Student: Which surface of the target does this antibody Fv cover? The target is a nucleotidyltransferase domain-containing protein from Microbacteriaceae.

Target sequence: MRTQSPLSVITPTVDGDVLAVLARADQAFTISEIRSLVGGRSPEGIRRALARLADEGIVLTQVAGRTALYRLNRDHLAAPSVIALAHLSETLLERLVAELQGWRERPVYAALFGSAARRDMHAASDLDLFLLQPDDHSEDWDEQVATLVRRARGWTGNDPRVLQLAESDARDAAAEDPVLQSVADEGVPLVGAPGAFRRLIGAR

Starting design: VH: QVQLQQSGPGLVKPSGTLSLTCAVSGASILDFHFLSWVRQSPGRGLEWIGGIYVSGSTNYSPSLKSRVTMSVDQPKNQFSLHLTSVTAADTAVYYCARRTFLITYWGQGTLVTVSS VL: DIQLTQSPSSLSVSVGDRVTITCRASQALNVFLAWYQQKPGKAPKLLLYAIDSLESGVPSRFSGSGSGTDFTLTISSLQPEDFATYYCQHKFKEWFFGGGTKVEIK

Predicted structure:
Amino acid sequence: MRTQSPLSVITPTVDGDVLAVLARADQAFTISEIRSLVGGRSPEGIRRALARLADEGIVLTQVAGRTALYRLNRDHLAAPSVIALAHLSETLLERLVAELQGWRERPVYAALFGSAARRDMHAASDLDLFLLQPDDHSEDWDEQVATLVRRARGWTGNDPRVLQLAESDARDAAAEDPVLQSVADEGVPLVGAPGAFRRLIGAR
Amino acid sequence: QVQLQQSGPGLVKPSGTLSLTCAVSGASILDFHFLSWVRQSPGRGLEWIGGIYVSGSTNYSPSLKSRVTMSVDQPKNQFSLHLTSVTAADTAVYYCARRTFLITYWGQGTLVTVSS
Amino acid sequence: DIQLTQSPSSLSVSVGDRVTITCRASQALNVFLAWYQQKPGKAPKLLLYAIDSLESGVPSRFSGSGSGTDFTLTISSLQPEDFATYYCQHKFKEWFFGGGTKVEIK
């Protein structure tokens, strides 16, 4: 699963990327606007994808002056499913929060970081998770992490990588560790206060 | 610019049905992860009524679940609240809301009075 | 079922005072804790989300802190426009609100 290209789990084609763009807003787009939002695709490739999707009726075409405009056909029976697929990244974040909320030994801070948080994943990208441990954690911690990793692998098909540090170790390592700065700058918070974490590591 | 505009009658008779609609402008209703209704009364404060996911799945407050339905009207870009068997205790300001992962945005509010 | 207990229920304060409002949860919360300001006849206005993240356009005199079950909203130096009612909220699949704290002029 790639958070920036969620339909790639079903179709790793231009069609999926175009559908993801059209599914996130009920408006008409020019090919130029779609290309800007998709990135890395030729105008010809996008035009051909739009033609195929229009033949299936999932994309509507309209003309405004000399410009062709394209939108998702939200009356199509497939539209709710396409929109749900376009929101897989939000679903992932909610599942991660729910898992961590169920822990007996909760992290002081937790975040999704790396390429998943930046929304620039590749097919082989890891799912990077940061966990700030309490200094006095027990063996329950290791079991909880193992369960999270197994579940996140099942949900996404990605390889979860957990960076974990005790609170005191993070404080000692903080100002010059580029990974901790990446967590602070780009991380999506799941547990704990982002401002408190930034102060802990001296990231201001 | 995305806006939430509420409509519906401000007066409902006891034992009747409270019906409110929230119209979205500037974006599709399907662009939101979760759409919700909240009410506020002097005796109860802010109370969550329930919500509807973009998938069509609903989640209702346990205390109101037996009397609540919510729906999405995609062609009209609207979502609606229906609360049945109302009493004076249902008199409140009703808000529609939309949610991103971290942030909630609110409509303007509608006072609904349950009175004979 | 999560219950949020705000304290105090009301405050009498002067401009320039430091204000502290607490929100206590019946069980440990996740990141989805928010604070709202509400003035009479208006919808709630978001101040803070994710426990201590400041919403765009909100003055830096507002700050949040807390973890687990105990959370705090602080106004470092109260301004005349800050007289209002303040609510904490926990949101995930279900939404829960605190009872509110009314901040009044002394």
């Amino acid at each position: 699963m790639r958070t920036q290209s969620p339909l790639s789990v079903i179709t790793p084609t231009v069609d999926g990327d175009v559908l993801a763009v059209l599914a996130r807003a009920d408006q008409a787009f020019t090919i130029s606007e779609i290309r800007s939002l998709v990135g890395g695709r030729s105008p010809e490739g996008i035009r051909r994808a739009l033609a195929r999707l229009a033949d299936e009726g999932i994309v509507l075409t309209q003309v405004a002056g000399r410009t062709a405009l394209y939108r998702l056909n939200r009356d199509h029976l497939a539209a709710p499913s396409v929109i749900a697929l376009a929101h897989l990244s939000e679903t992932l974040l909610e599942r991660l929060v729910a898992e961590l909320q169920g822990w007996r030994e909760r992290p002081v801070y937790a975040a999704l970081f790396g390429s998943a948080a930046r929304r620039d994943m590749h097919a082989a990208s890891d799912l990077d998770l940061f966990l700030l441990q309490p200094d006095d954690h027990s063996e329950d911690w290791d079991e909880q992490v193992a369960t999270l990793v197994r579940r996140a692998r099942g949900w996404t098909g990605n390889d979860p990588r957990v960076l974990q540090l005790a609170e005191s170790d993070a404080r000692d390592a903080a100002a010059e560790d580029p990974v901790l700065q990446s967590v602070a700058d780009e991380g999506v918070p799941l547990v704990g206060a982002p401002g408190a974490f930034r102060r802990l590591i001296g990231a201001r | 610019q995305v806006q939430l505009q509420q409509s519906g009658p401000g007066l409902v008779k006891p034992s009747g049905t409270l019906s409110l609609t929230c119209a979205v402008s500037g974006a599709s209703i399907l662009d939101f992860h979760f759409l919700s209704w909240v009410r506020q009364s002097p005796g109860r404060g802010l109370e969550w009524i329930g919500g509807i996911y973009v998938s069509g799945s609903t989640n209702y407050s346990p205390s109101l679940k037996s009397r609540v339905t919510m729906s999405v009207d995609q062609p009209k870009n609207q979502f609606s609240l229906h609360l049945t068997s109302v009493t004076a205790a249902d008199t409140a300001v009703y808000y529609c809301a939309r949610r991103t992962f971290l942030i909630t945005y609110w409509g303007q509010g509608t006072l609904v009075t349950v009175s004979s | 079922d999560i219950q949020l207990t705000q304290s105090p229920s009301s405050l009498s304060v002067s401009v320039g005072d430091r204000v502290t409002i607490t929100c206590r949860a019946s069980q440990a919360l996740n990141v989805f804790l928010a604070w709202y300001q509400q003035k009479p006849g208006k919808a709630p206005k978001l101040l803070l989300y994710a426990i201590d993240s400041l919403e765009s356009g909100v003055p830096s005199r507002f700050s949040g802190s807390g973890s687990g079950t105990d959370f705090t909203l602080t106004i470092s130096s109260l301004q005349p426009e800050d007289f209002a009612t303040y609510y904490c909220q926990h949101k995930f699949k279900e939404w829960f609100f605190g009872g509110g704290t009314k901040v009044e002029i002394k």

Tutor: The heavy chain lies across the target's R24 to D26 stretch and the helical face carrying H87, E90 and E94. The light chain covers target V97, Q101 and the segment from P189 to R199. Numbering is sequential along each chain. All structures and effects on binding here come from computation, not measurement.

Student: What happens with heavy D31E + light S53T?

Tutor: Predicted affinity is about unchanged, so the starting design remains the current lead. Heavy E31 still rests on target R24 and A25, but loses the aspartate's salt bridge to R74 and hydrogen bonds to D26 and H87. Heavy L30 picks up a backbone bond to H87, and light 53 only grazes target P194 either way. The aspartate's polar contacts seem dispensable.

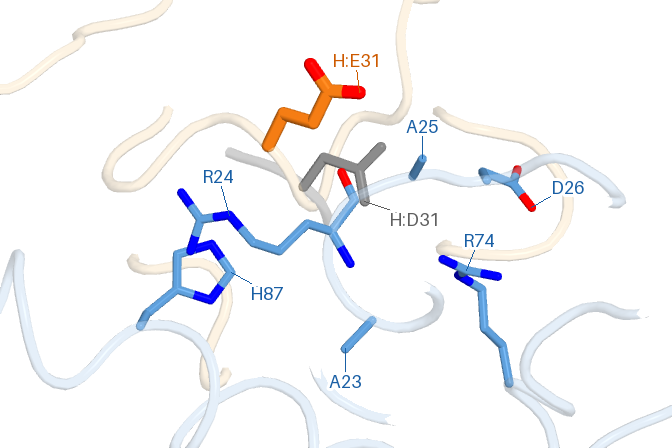
Heavy D31E near target A25, D26 and R74, with the old side chain gray, the new one orange and target residues blue. Only one of the repeated predictions is pictured each time, with dashes for its possible hydrogen bonds; the text goes by what most predictions agree on, which may be fewer bonds.

Student: How about heavy F101Y + light L29M?

Tutor: The pair is predicted to improve binding and becomes the current lead. Heavy F101 lay against target L93, E94, V97 and V188. Tyrosine keeps the ring on L93 and V188 and adds a hydrogen bond to the P189 backbone, plausibly anchoring it in this greasy patch. Light M29 brushes target Q101, where leucine had no steady contact, so either mutation could contribute.

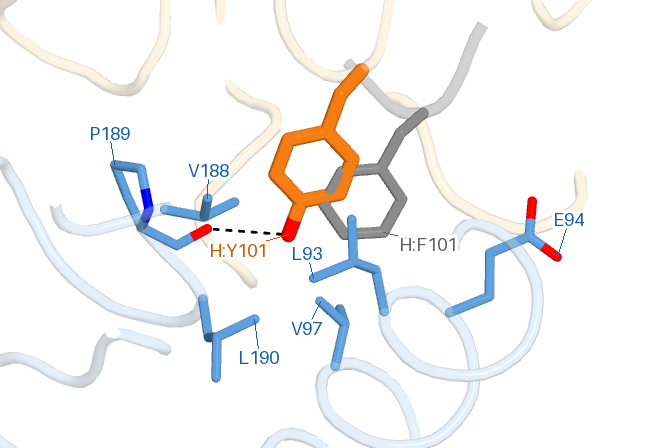
Heavy F101Y among target L93, V97, V188 and P189.

Student: And heavy H33F + heavy I103V?

Tutor: Predicted affinity increases, and both mutations join the current lead. Heavy H33 hydrogen-bonded to target E94, whereas phenylalanine packs against E90 and E94. Glutamates have nonpolar stems that a ring can cover, which may outweigh an exposed hydrogen bond. Heavy 103 has no lasting target contact before or after, though an indirect effect is possible.

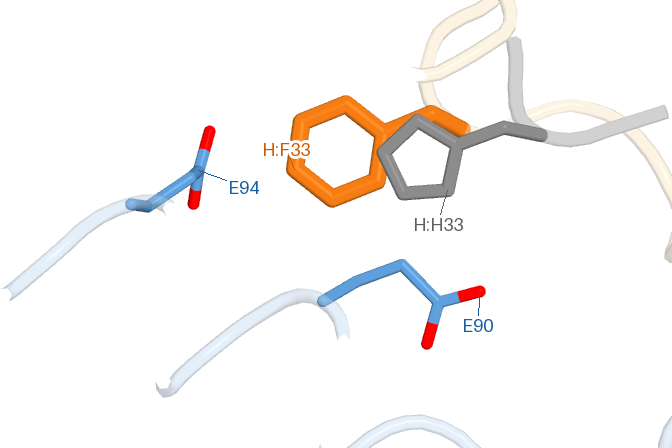
Heavy H33F beside target E90 and E94.

Student: What does heavy Y101H + light A50F + light I51T + light S53T do?

Tutor: It ranks far worse, and no reliable pose emerges. In the current lead, heavy Y101 fills its hydrophobic patch, light A50 sits on target P194, and light I51 lies over G192 and A193. A bulky ring at light 50 might crowd the proline, while histidine and threonine offer less nonpolar surface, but the cause cannot be singled out.

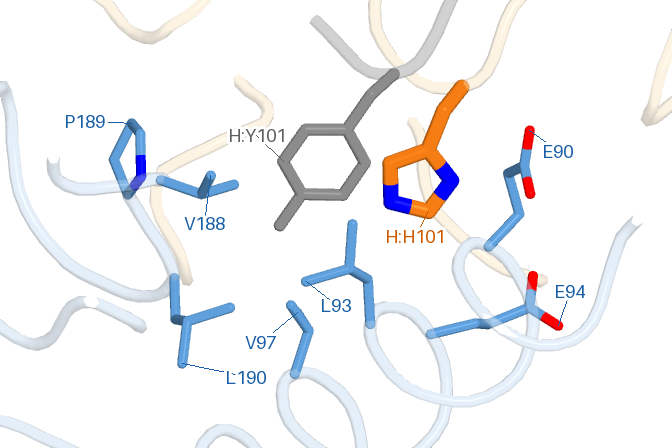
Heavy Y101H near target L93, V97, V188 and P189.

Student: Suppose we swap isomers, with heavy L30I + light I51L?

Tutor: That is predicted to weaken binding greatly, leaving the complex unsettled. Heavy L30 touched target R24 and A25 and bonded to H87 through its backbone, while light I51 covered G192 and A193. Both mutations keep the size but move the branch point, so shape may matter at one site or both.

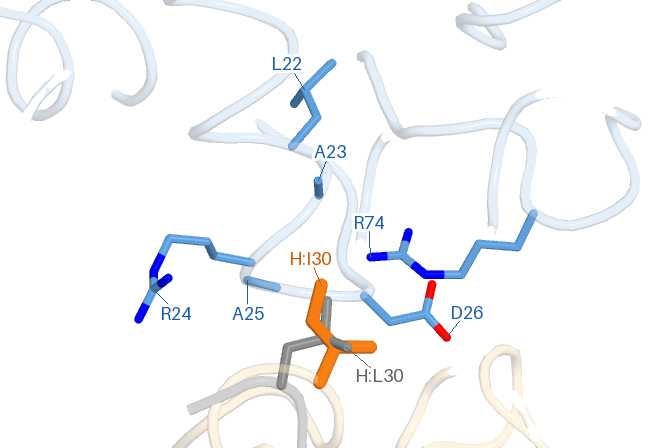
Heavy L30I near target R24 and A25.

Student: What about heavy S28D + heavy F33E + light V31Q + light F92L?

Tutor: The set is computed to be strongly unfavorable, with no dependable pose. Heavy E33 would bring negative charge to target E90 and E94, and heavy D28 would add more by A25, next to D26. Light Q31 puts a polar group where valine met target P189 and L190, and light L92 removes a ring from V97 and A98. Repulsion is one plausible cause among several.

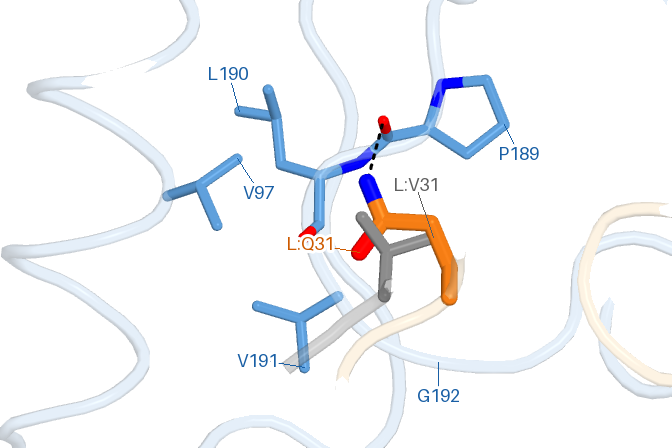
Light V31Q by target P189, L190 and V191.

Student: How does heavy Y101H + light A28S fare?

Tutor: Predicted affinity decreases sharply. Heavy H101 keeps target L93 but loses V97, V188 and the bond to P189. Heavy L102 also leaves P189, and light A50 and D52 lose packing on target P194 and G195. Gains, including a backbone bond from light S28 to target R106 and a salt bridge from heavy D31 to R74, do not compensate. Histidine seems too small and polar for this patch.

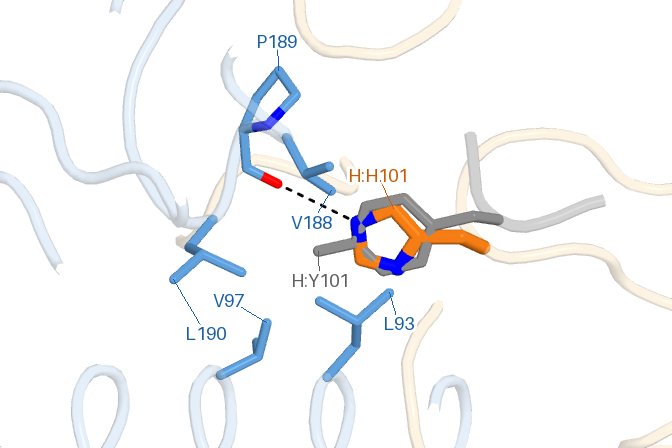
Heavy Y101H with target L93, V188 and P189.

Student: And light M29Q + light I51V?

Tutor: That ranks worse than the current lead. Light V51, a carbon shorter, keeps target A193 but no longer reaches G192. Light 29 merely trades a faint contact with target Q101 for one with R106. Light V31 gains target V191 while heavy L102 loses P189. Thinner coverage of the glycine loop may explain the decline.

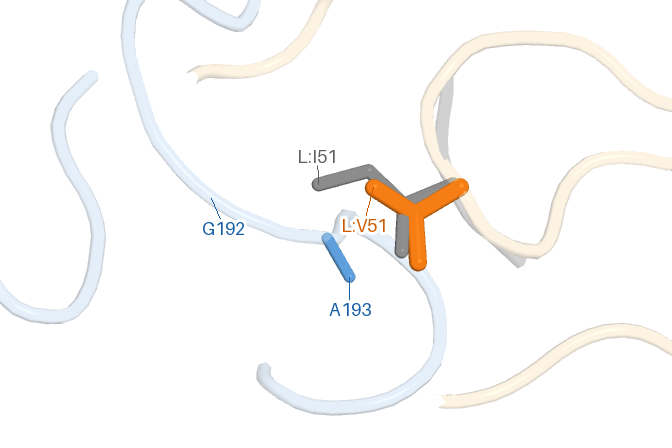
Light I51V over target G192 and A193.

Student: What if we revert with heavy F33H + heavy Y101F?

Tutor: The reversion is predicted to impair binding. Heavy H33 regains its hydrogen bond to target E94, while heavy F101 stays on the hydrophobic patch but cannot bond to P189. Light M29 and heavy V103 are still present, so at least one of the two ring mutations in the current lead appears to matter.

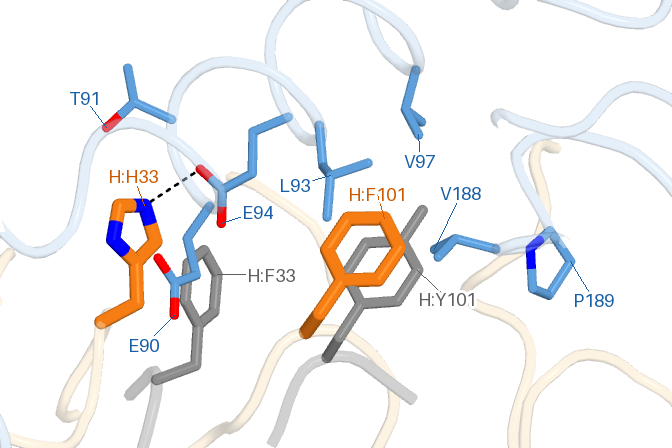
Heavy Y101F + heavy F33H with target E90, E94, V188 and P189.

Student: What comes of heavy Y101E + heavy L102R?

Tutor: Predicted affinity decreases steeply, and the binder finds no convincing placement. Those residues met target L93, V97, V188 and P189. Burying charges against such nonpolar side chains would probably cost hydration with little in return.

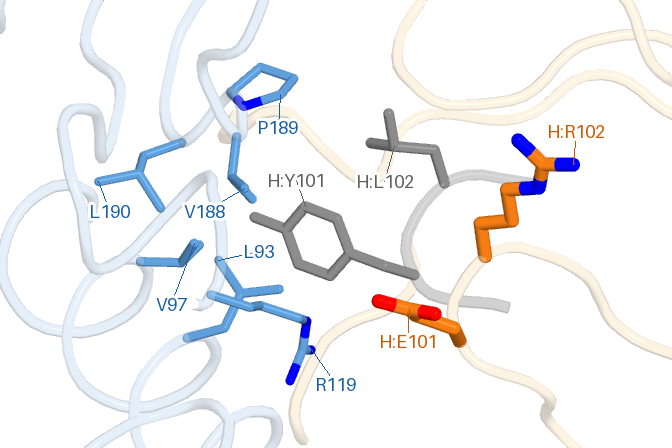
Heavy Y101E + heavy L102R near target L93, V188 and P189.

Student: How about heavy F33R + light F92M?

Tutor: This is computed to be unfavorable. Heavy R33 forms a salt bridge with target E94, hydrogen-bonds to T91 and touches H87 and E90. Light M92 meets target Q101 instead of V97 and A98, and heavy L102 loses P189. Arginine may pay more in lost hydration and flexibility than it earns, though the methionine could be responsible.

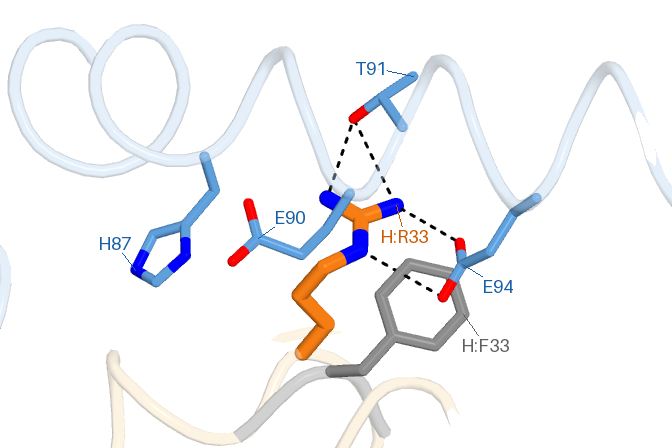
Heavy F33R with target H87, E90, T91 and E94, the old binder laid onto the new pose.

Student: And light I51L + light D52E?

Tutor: It ranks much worse, without a trustworthy pose. Light D52 hydrogen-bonded to the backbone of target G195 and A196 and paired with R199. Glutamate keeps the charge but may overshoot those backbone groups. Light I51L, over target G192 and A193, also featured in an earlier steep decline, so the blame is uncertain.

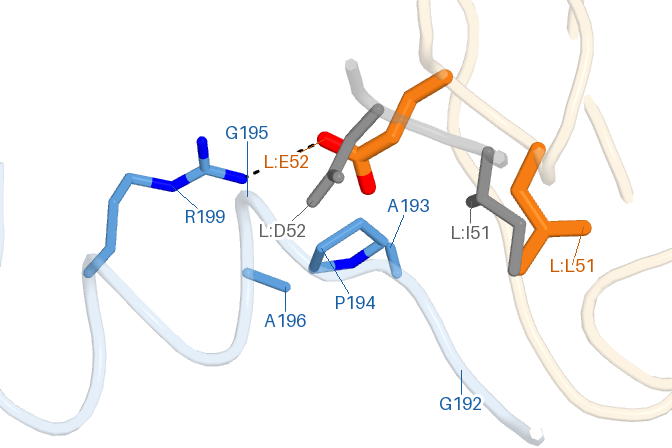
Light D52E + light I51L along target G192 to A196 and R199.

Student: What does heavy F33P + heavy Y101F + heavy T104P + light S53T give?

Tutor: It is predicted to weaken binding substantially. Heavy P33 hardly reaches target E94 and leaves E90, while heavy F101 loses V188 and the P189 bond. Heavy 104 stays off the target, and light 53 still skims P194. The prolines may also distort their loops.

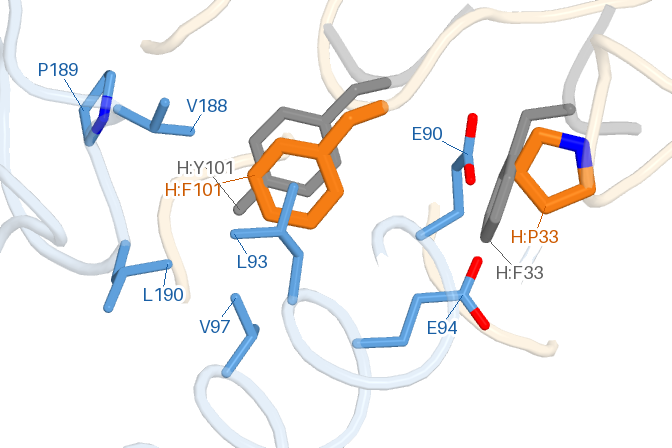
Heavy Y101F + heavy F33P near target E94, V188 and P189.

Student: Consider heavy Y53R + heavy Y101I + light A28L + light D52E.

Tutor: Together they are computed to be highly unfavorable, and the pose is unresolved. Heavy I101 is hydrophobic but lacks the ring and the hydroxyl for target P189. Light E52 lengthens the side chain facing target G195 and A196, light L28 adds bulk by R106, and heavy R53 replaces a tyrosine that grazed E94. Any of these could contribute.

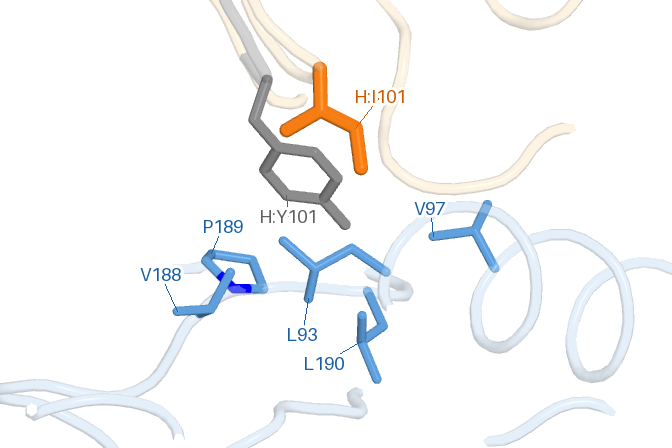
Heavy Y101I near target L93, V188 and P189, the variant laid onto the earlier design's pose.

Student: What about light N30Y + light I51E?

Tutor: This ranks far worse, and no pose is credible. Light N30 touched target V97 and hydrogen-bonded to Q101, where tyrosine may not fit. Light E51 would press a charge against target G192 and A193, which offer no positive partner.

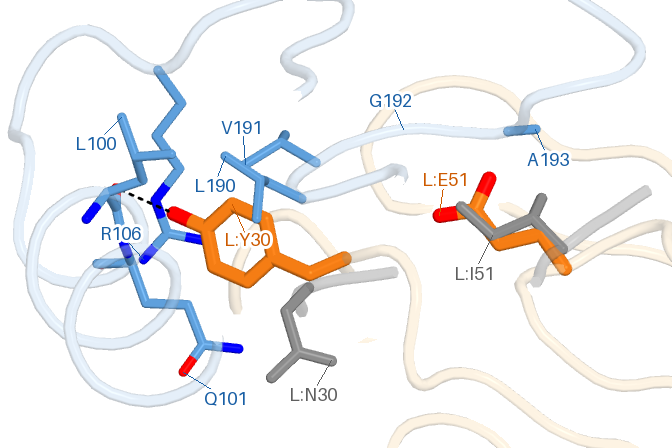
Light N30Y + light I51E near target Q101, G192 and A193.

Student: And heavy D31F + heavy S57A + light F32L + light F92G?

Tutor: The combination is predicted to strengthen binding and becomes the current lead. Heavy D31 had only skimmed target R24, whereas phenylalanine nestles among A23, A25, D26, L72 and I83. Heavy F33 gains target H87, and heavy Y53 settles on E94. Meanwhile, light L32 loosens from target V97, light G92 leaves V97 and A98, light D52 loses its R199 salt bridge, and heavy L102 leaves P189. Heavy 57 makes no steady contact. Filling a largely nonpolar pocket with heavy F31 is the likeliest explanation, but it is not isolated.

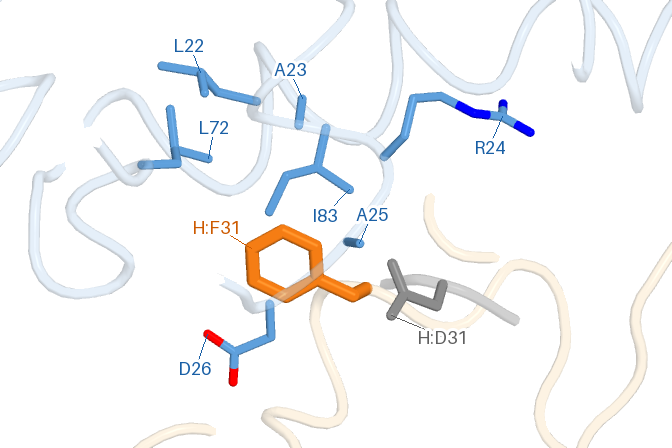
Heavy D31F among target A23, A25, L72 and I83, the old binder laid onto the new pose.

Student: Which design is best overall?

Tutor: That one, which ranks far better than the start and has a confidently predicted interface. It carries heavy D31F + H33F + S57A + F101Y + I103V and light L29M + F32L + F92G.

Final design: VH: QVQLQQSGPGLVKPSGTLSLTCAVSGASILFFFFLSWVRQSPGRGLEWIGGIYVSGATNYSPSLKSRVTMSVDQPKNQFSLHLTSVTAADTAVYYCARRTYLVTYWGQGTLVTVSS VL: DIQLTQSPSSLSVSVGDRVTITCRASQAMNVLLAWYQQKPGKAPKLLLYAIDSLESGVPSRFSGSGSGTDFTLTISSLQPEDFATYYCQHKGKEWFFGGGTKVEIK

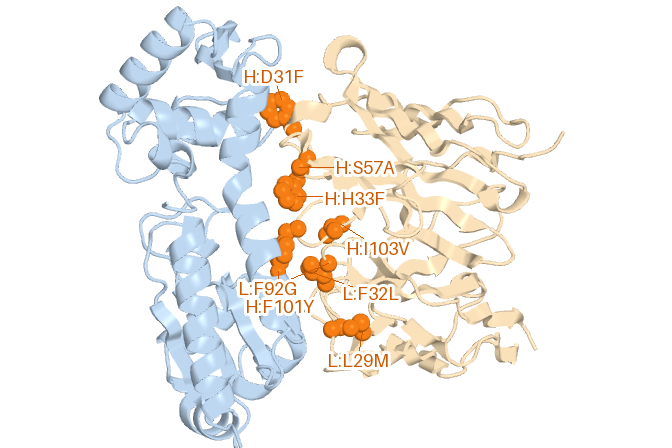
The whole final complex, with the target pale blue, the binder pale orange and side chains that differ from the start as orange spheres.

Student: So what does this target want from a binder?

Tutor: The predictions favor aromatic rings on the heavy chain: F31 in the pocket by target L72 and I83, F33 across H87, E90 and E94, and Y101 on L93, V97 and V188, bonded to the P189 backbone. Heavy R99 supplies a salt bridge to target E94.

On the light chain, they favor keeping compact, well-fitted residues: N30 at target Q101, V31 on P189 to V191, A50 on P194, I51 over G192 and A193, and D52 at the backbone of G195 and A196. The rings at light 32 and 92 appear expendable.

They disfavor charge or proline at heavy 33, smaller or charged residues at heavy 101, and even conservative swaps at light 51 and 52. Since every trial combines mutations, each single-position preference remains an inference.